Client: The target is a thioredoxin domain-containing protein from Bacteroidota, possibly just one domain of it: MYHLMRKASFSFLFIFYVAISAVAQSSNAVRITDEVMVKDSSGAVYAASVWRSLLATGKYSLRPFVLNNKDSGFLLVHLSEEEQAKRLGNLPRPRESPFFTTGKKPLSFSGKDLHGNKYKLKDLEGKVVVLSFWFVACNPCRMEIPELNKLADEYKDSSKVVFLAVALDPTYEVEKFLEKIPFHYNIISDGRYISSLYRITGYPTHAVIDKTGKVIFHATGYGVATLPWLRKTIAGALL

The starting minibinder is: MSERQRELVRLFAEAEELEEKYPDFFSVELYLDLETGEFVIRYVEPYPEDPDDPEDAAALEEFRALEAKFFEFLGR

The predicted pose of the binder on its target:
């Protein structure tokens, strides 16, 4: 019986994605095309490339307006922090990468970070390990770094989580990049041998390995759901 | 903007009006379709708690009328 949820808990259902849109068959969904009128409250009109980029941040939404039969479209609205958090919490899990297998222990690697600290993945059992695979010329990788830094900083005093970023580039190029854009993960440069171990061909790629050494999350590519799911996965793995 | 897209805007404006009228039963949500990279507008189907309550019955009736318009828009 569904009616208890309408009054006591929520007035609506969550947004659910990709495989579930295909399986759940939402007859309620309609597609917004590039031809719709989108403006803000000041009356500024937005090109489709711009409002799509703004929506992709997760900080904006659209509301319909109909002023008269000839003057209609969508208002681009800024979501409150509470609304953003609610929406992000309802985002579906990102599609898994082809490079890892959830529930399996990945192949181990050894590497040294830019400060000389040595890592061997199999020796990190007992801790949650967060892997990022990237390279300095990767634009979508760079777009994630500010939020990845916030995530890493949440655990900067914890001995229970290890953040490792495997850069393809040689040490000198990574260090030059870091002068302009700080990255708060422990960084292993010259990491092409590690990426090749997993046959990684898409960037960015993220993986979370739980305390038993098993992959519990992995994803490839840039997306609005990646950071919320990383944060949720790490927190859950520490319980 | 094409007439089809104007009709889409009108349908979502009607949905927003129903959300205002029956705030316990409706929401309109926007999400990103990760496979296509397209943004999609949805509404959530109401589930009345008490089928004998006149407000719940009225909300369901108005939702079904709007739902029929969406089905027609989608060609179903």

Consultant: Every structure here, and every gain, loss or tie, is a computed estimate rather than a measurement.

Client: What happens in the first round, with E29D and Y43W?

Consultant: The pair is computed to be favorable and becomes the incumbent, the best design so far. On the binder's first strand, Glu29 only grazed the target, whereas the shorter Asp29 forms a salt bridge with target Arg87. On the second strand, Tyr43 hardly reached target Asn28, but Trp43 packs against it and makes backbone hydrogen bonds. The whole binder also shifts, so neither substitution can take sole credit.

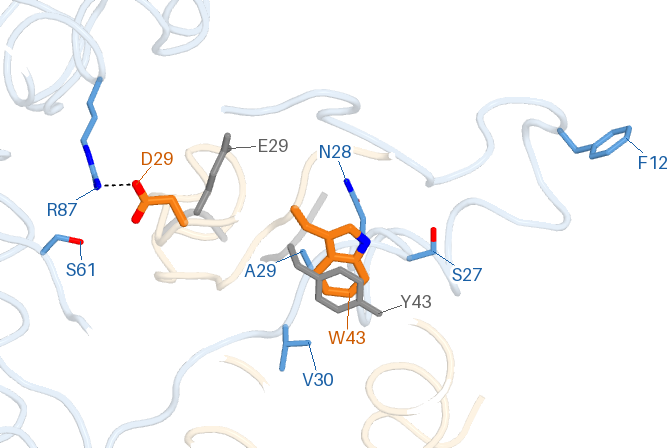
E29D and Y43W near target Asn28 and Arg87, with old side chains gray, new ones orange and target residues blue. Throughout, dashed lines are the polar contacts of just the one model drawn; the text counts only contacts that most of the models share.

Client: What about R42S with F73Y?

Consultant: They are predicted to be very harmful. Binder Arg42, on the second strand, lay against target Asn28 and Ala29, and Phe73, on the second helix, against target Val30. Serine offers less packing surface and tyrosine adds a polar hydroxyl. Either might matter, but the variant has no reliable pose to examine.

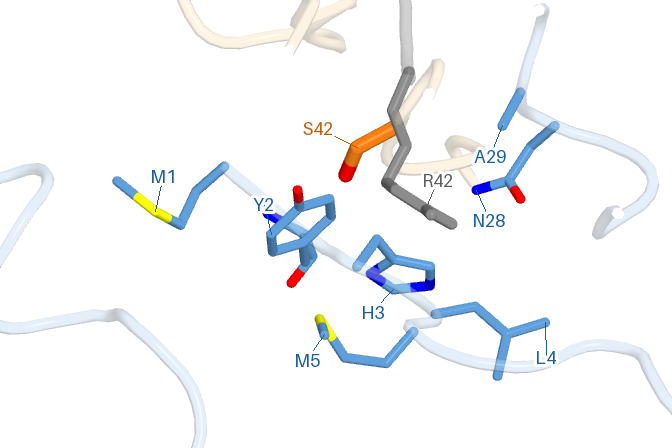
R42S, with the variant overlaid on the earlier pose, near target Asn28, Ala29 and Met1 through Met5.

Client: And M1L, R10S and S27M?

Consultant: These come out far behind in the prediction. Binder Met1 touched target Val36 and Met37, Arg10 on the first helix touched target Val66, and the loop residue Ser27 had no consistent partner. The variant cannot be placed with confidence, so the cause stays open.

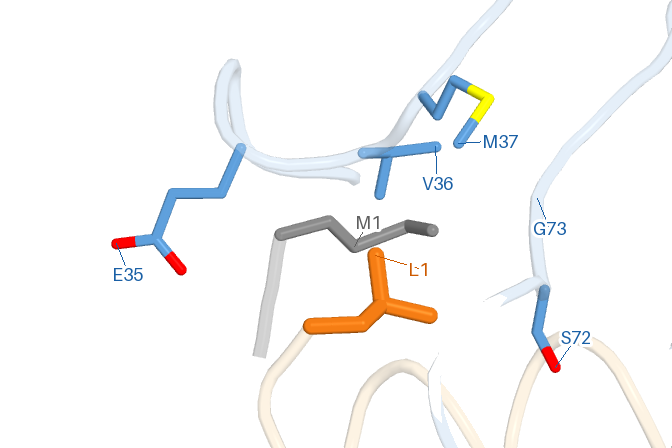
M1L beside target Glu35, Val36 and Met37.

Client: How do E16F and L30V fare?

Consultant: Together they are predicted to stabilize the complex, and both are kept. On the binder's first helix, Phe16 gives up the glutamate's salt bridge to target Arg63 and packs against that arginine and Pro64. On the first strand, Val30 retains the leucine's contact with target Ile32 but loses Leu55 and Leu62. Nearby, binder Asp29 and Ser27 gain hydrogen bonds to target Ser61 and Asn90, respectively. Valine suits strands and may let this one settle better.

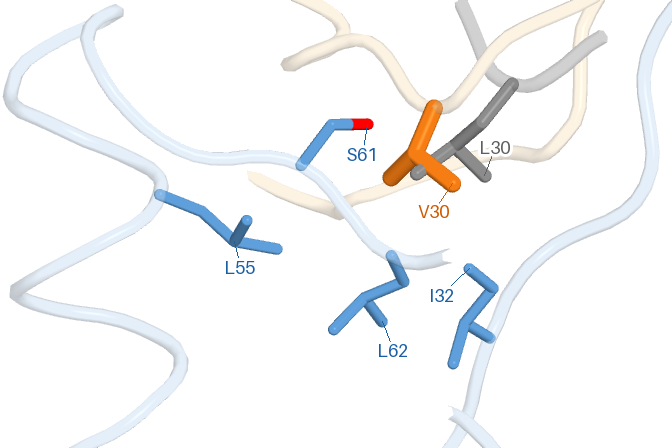
L30V among target Ile32, Leu55, Ser61 and Leu62.

Client: What do F12S, A13V and L74E do?

Consultant: They are predicted to be advantageous, giving a new incumbent. On the binder's first helix, Ser12 still touches target Pro64 and Phe74, as the phenylalanine did, while Val13 adds target Phe65 to the alanine's contact with Pro64. On the second helix, Glu74 lies against target Val30, like the leucine before it. The valine's extra nonpolar reach may help, though it is never tested alone.

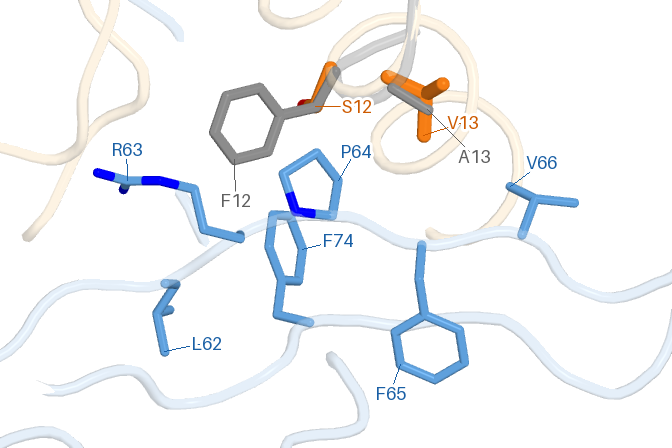
F12S and A13V near target Pro64, Phe65 and Phe74.

Client: Suppose we add E45P and E67T?

Consultant: That is computed to be unfavorable. Binder loop position 45 only brushes target Asn28 with either residue. On the second helix, Thr67 just reaches target Ser27, where the glutamate had no lasting contact. Binder Trp43 gains a contact with that serine and Arg76 loses one. These small changes do not explain the decline.

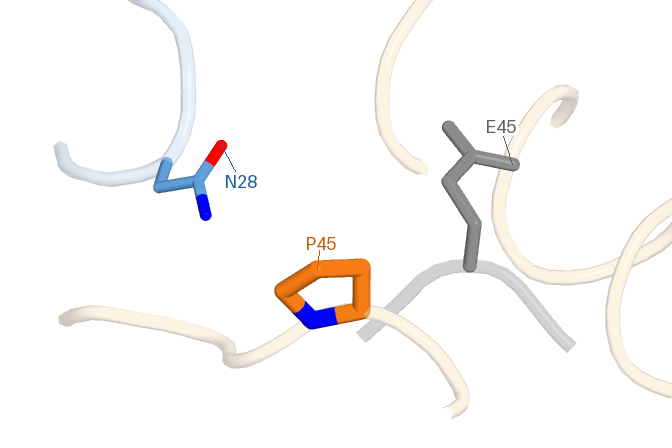
E45P beside target Asn28.

Client: What about F39P and F71A?

Consultant: They are predicted to be harmless but bring no gain, so the incumbent stays. On the binder's second strand, Phe39 covered target Arg52, Leu55 and Ala56. Pro39 touches Trp51 and Arg52 and preserves the backbone hydrogen bond to target Ile32. Binder Leu32 now reaches Leu55, perhaps compensating. On the second helix, Ala71 loses only a glancing contact with target Ser27.

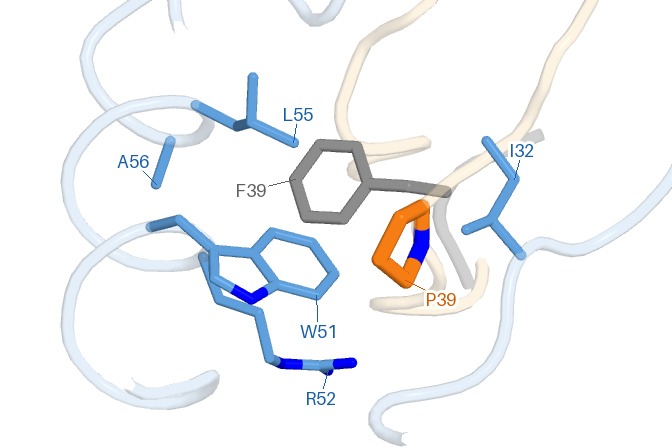
F39P near target Ile32, Trp51, Arg52, Leu55 and Ala56.

Client: And Y31I with W43H?

Consultant: This pair is predicted to destabilize the complex greatly. On the binder's first strand, Tyr31 rested on target Arg87 and Leu91, while Ile31 makes no stable contact. His43 keeps the tryptophan's hydrogen bonds to target Asn28 but no longer reaches target Val30. The bonds to target Ser61 and Asn90 and a salt bridge to Lys86 also vanish. Both smaller side chains probably cover too little surface.

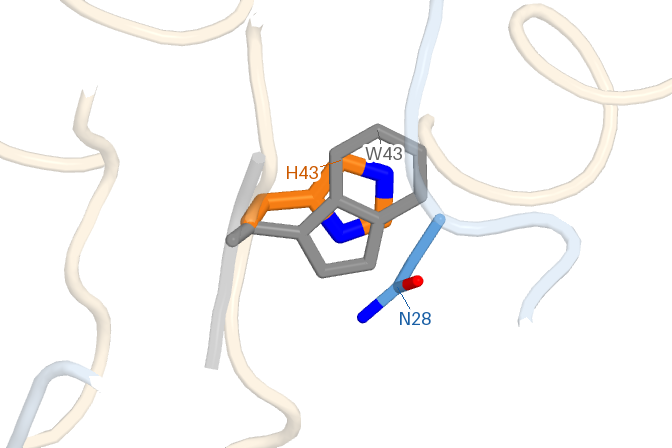
W43H beside target Asn28, with the old binder overlaid on the new pose.

Client: How about D29Y, E74K and R76Y?

Consultant: The prediction puts them behind the incumbent. Binder Asp29 hydrogen-bonded to target Ser61, paired with Arg63 and touched Arg87, whereas Tyr29 only packs against Asn90. Lys74 stays on target Val30 and adds hydrogen bonds to the nearby target backbone, while terminal Tyr76 loses the arginine's contact with target Ser27. Removing a negative charge from between two arginines is a plausible cost.

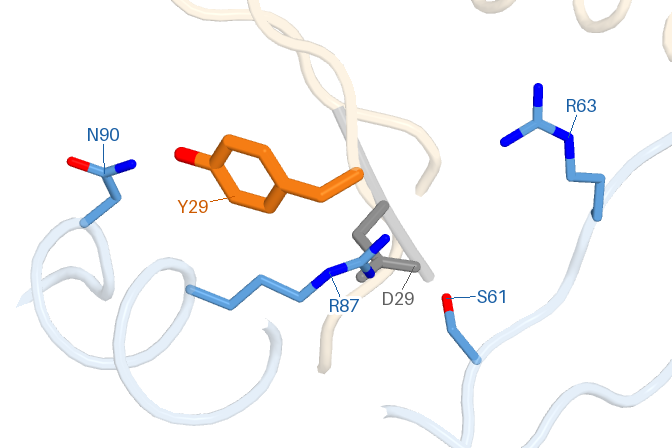
D29Y among target Ser61, Arg63, Arg87 and Asn90.

Client: What comes of V9A and E38I?

Consultant: They are predicted to be damaging. On the binder's first helix, Val9 touched target Gly73 and Phe74, but Ala9 reaches only the glycine. On the second strand, Ile38 still packs against target Arg31 but cannot make the glutamate's salt bridges to it and Arg52. Lost packing, lost charge pairing or both could be responsible.

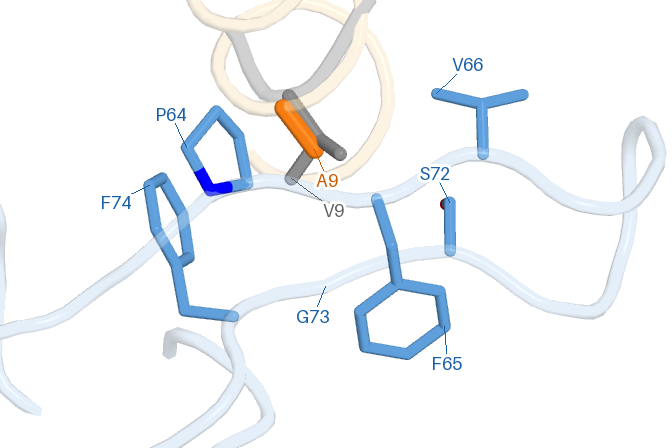
V9A near target Gly73 and Phe74.

Client: What if F39P comes with I41F and E55V?

Consultant: That combination is predicted to be tolerated, with no real change, and is not kept. Binder Pro39 again trades target Leu55 and Ala56 for Trp51, and binder Leu32 picks up both. On the same strand, Phe41 keeps the isoleucine's backbone bond to target Val30 and its contact with target Ile32, but loses Phe74. Binder position 55, on the second helix, stays clear of the target.

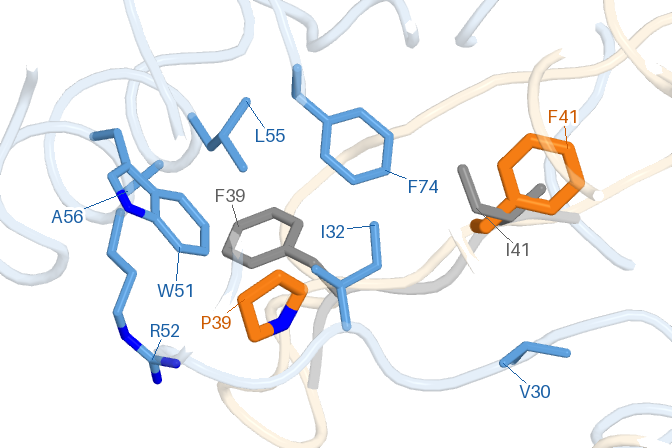
F39P and I41F near target Val30, Ile32, Trp51, Arg52 and Phe74.

Client: And V30L with Y31F?

Consultant: These are computed to be strongly unfavorable. Binder Leu30 adds target Leu55, Ser61 and a backbone bond to Arg87 to the valine's contacts. Phe31, lacking the tyrosine's hydroxyl, keeps target Leu91 but swaps Arg87 for Pro92. Meanwhile, binder Asp29 loses target Ser61 and Arg63. The leucine may disturb its neighbors despite touching more, or position 31 may need its contact with Arg87.

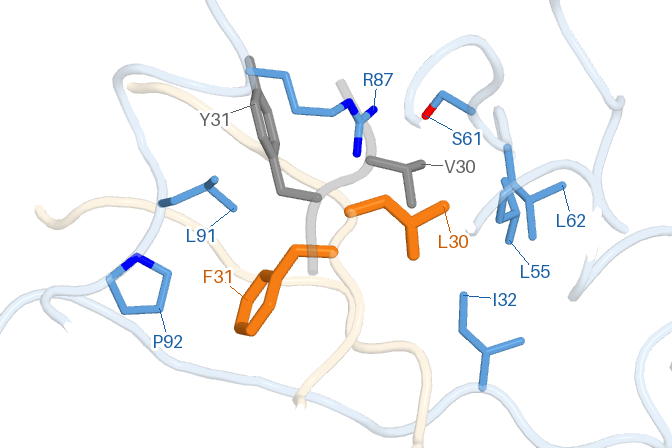
V30L and Y31F near target Leu55, Ser61, Arg87, Leu91 and Pro92.

Client: What about F39I and V40W?

Consultant: They come out level in the prediction, leaving the incumbent in place. Binder Ile39 keeps the backbone bond and touches target Ile32, Trp51, Arg52 and Leu55, but no longer Ala56. Next door, Trp40 meets the same target residues as the valine: Ala29, Val30 and Arg31. The extra bulk apparently finds nothing new to grip.

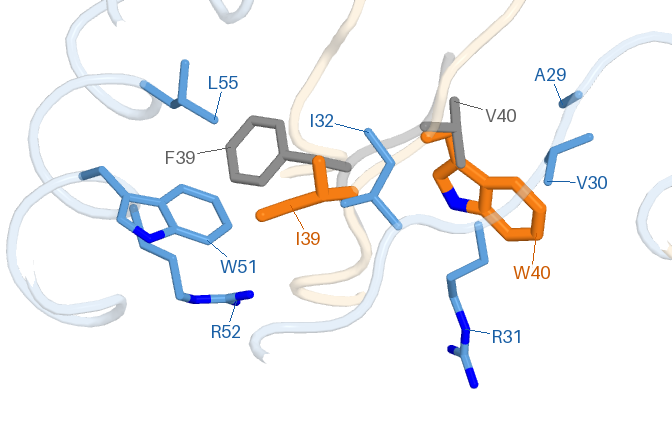
F39I and V40W near target Ala29 through Ile32, Trp51, Arg52 and Leu55.

Client: How do Y31R, L32I and F39P fare?

Consultant: The three are predicted to be helpful and are carried forward. Binder Arg31 loses the tyrosine's contact with target Leu91, but stays against Arg87 and hydrogen-bonds to its backbone, despite their like charges. Beside it, binder Ile32 packs on target Leu55 and Ala56, where the leucine had no regular contact. Pro39 vacates that same patch and takes up target Trp51. Since F39P brought no gain with other partners, the benefit probably involves position 31 or 32.

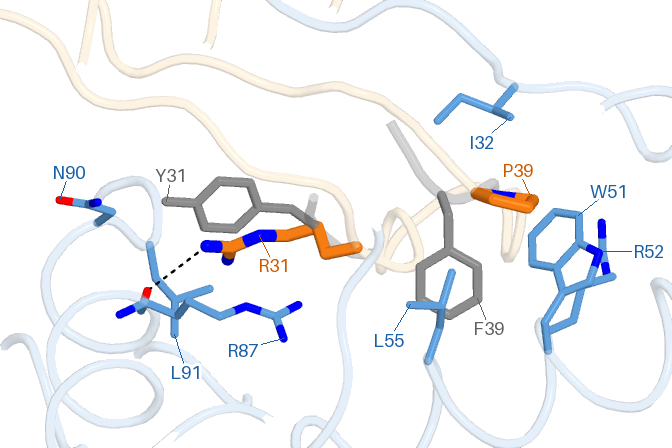
F39P and Y31R near target Trp51, Arg52 and Arg87.

Client: And V9R with F16Y?

Consultant: They are predicted to be severely damaging. Binder Arg9 abandons the valine's packing on target Gly73 and Phe74 to hydrogen-bond with Ser72. Tyr16 keeps target Arg63 and Pro64 and adds a bond to the backbone of Leu62. Binder Met1 loses target Val36 and Met37. The new polar bonds seem not to repay the lost nonpolar packing.

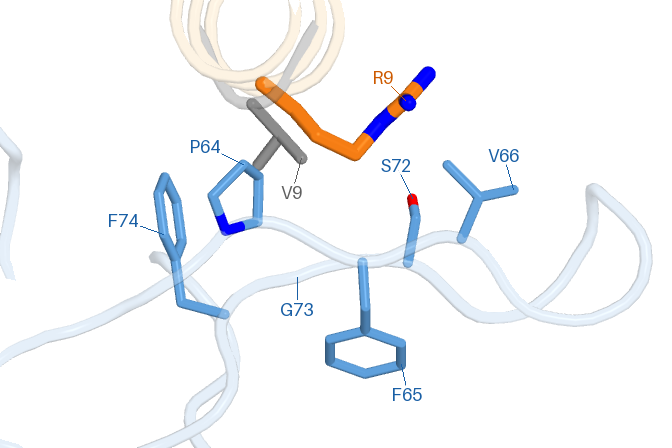
V9R near target Ser72, Gly73 and Phe74.

Client: Which design is best overall, and what does this target want?

Consultant: The incumbent from round fourteen comes out far ahead of the start, with a confidently predicted interface: MSERQRELVRLSVEAFELEEKYPDFFSVDVRIDLETGEPVIRWVEPYPEDPDDPEDAAALEEFRALEAKFFEFEGR

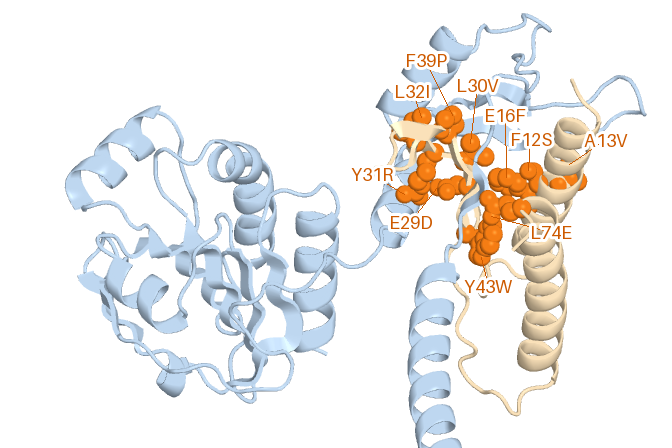
The whole final complex, target pale blue and binder pale orange, with side chains that differ from the start as orange spheres.

Consultant: The predictions favor a binder strand paired with the target's backbone, with binder positions 39, 41 and 43 bonding to target Ile32, Val30 and Asn28. They favor a large aromatic at 43, while 39 accepts phenylalanine, isoleucine or proline, and 40 and 41 tolerate extra bulk.

They also favor acidic side chains facing the target's arginines, with binder Asp29 near Arg87 and Glu38 between Arg31 and Arg52. Binder position 31 does best with a long, polar-tipped side chain against Arg87. Compact nonpolar residues suit binder positions 30 and 32, over the patch around target Leu55 and Leu62. On the first helix, binder Val9, Val13 and Phe16 cover target Pro64, Phe65 and Phe74, while the second helix's Phe70 and Phe73 cover target Val30.

The predictions argue against removing those acids, shrinking or charging binder position 9, placing purely nonpolar residues at 31, or returning to leucine at 30. Changing binder Met1, Arg42 or Phe73 also looks risky. Because the substitutions always come in groups, each single-position preference remains an inference.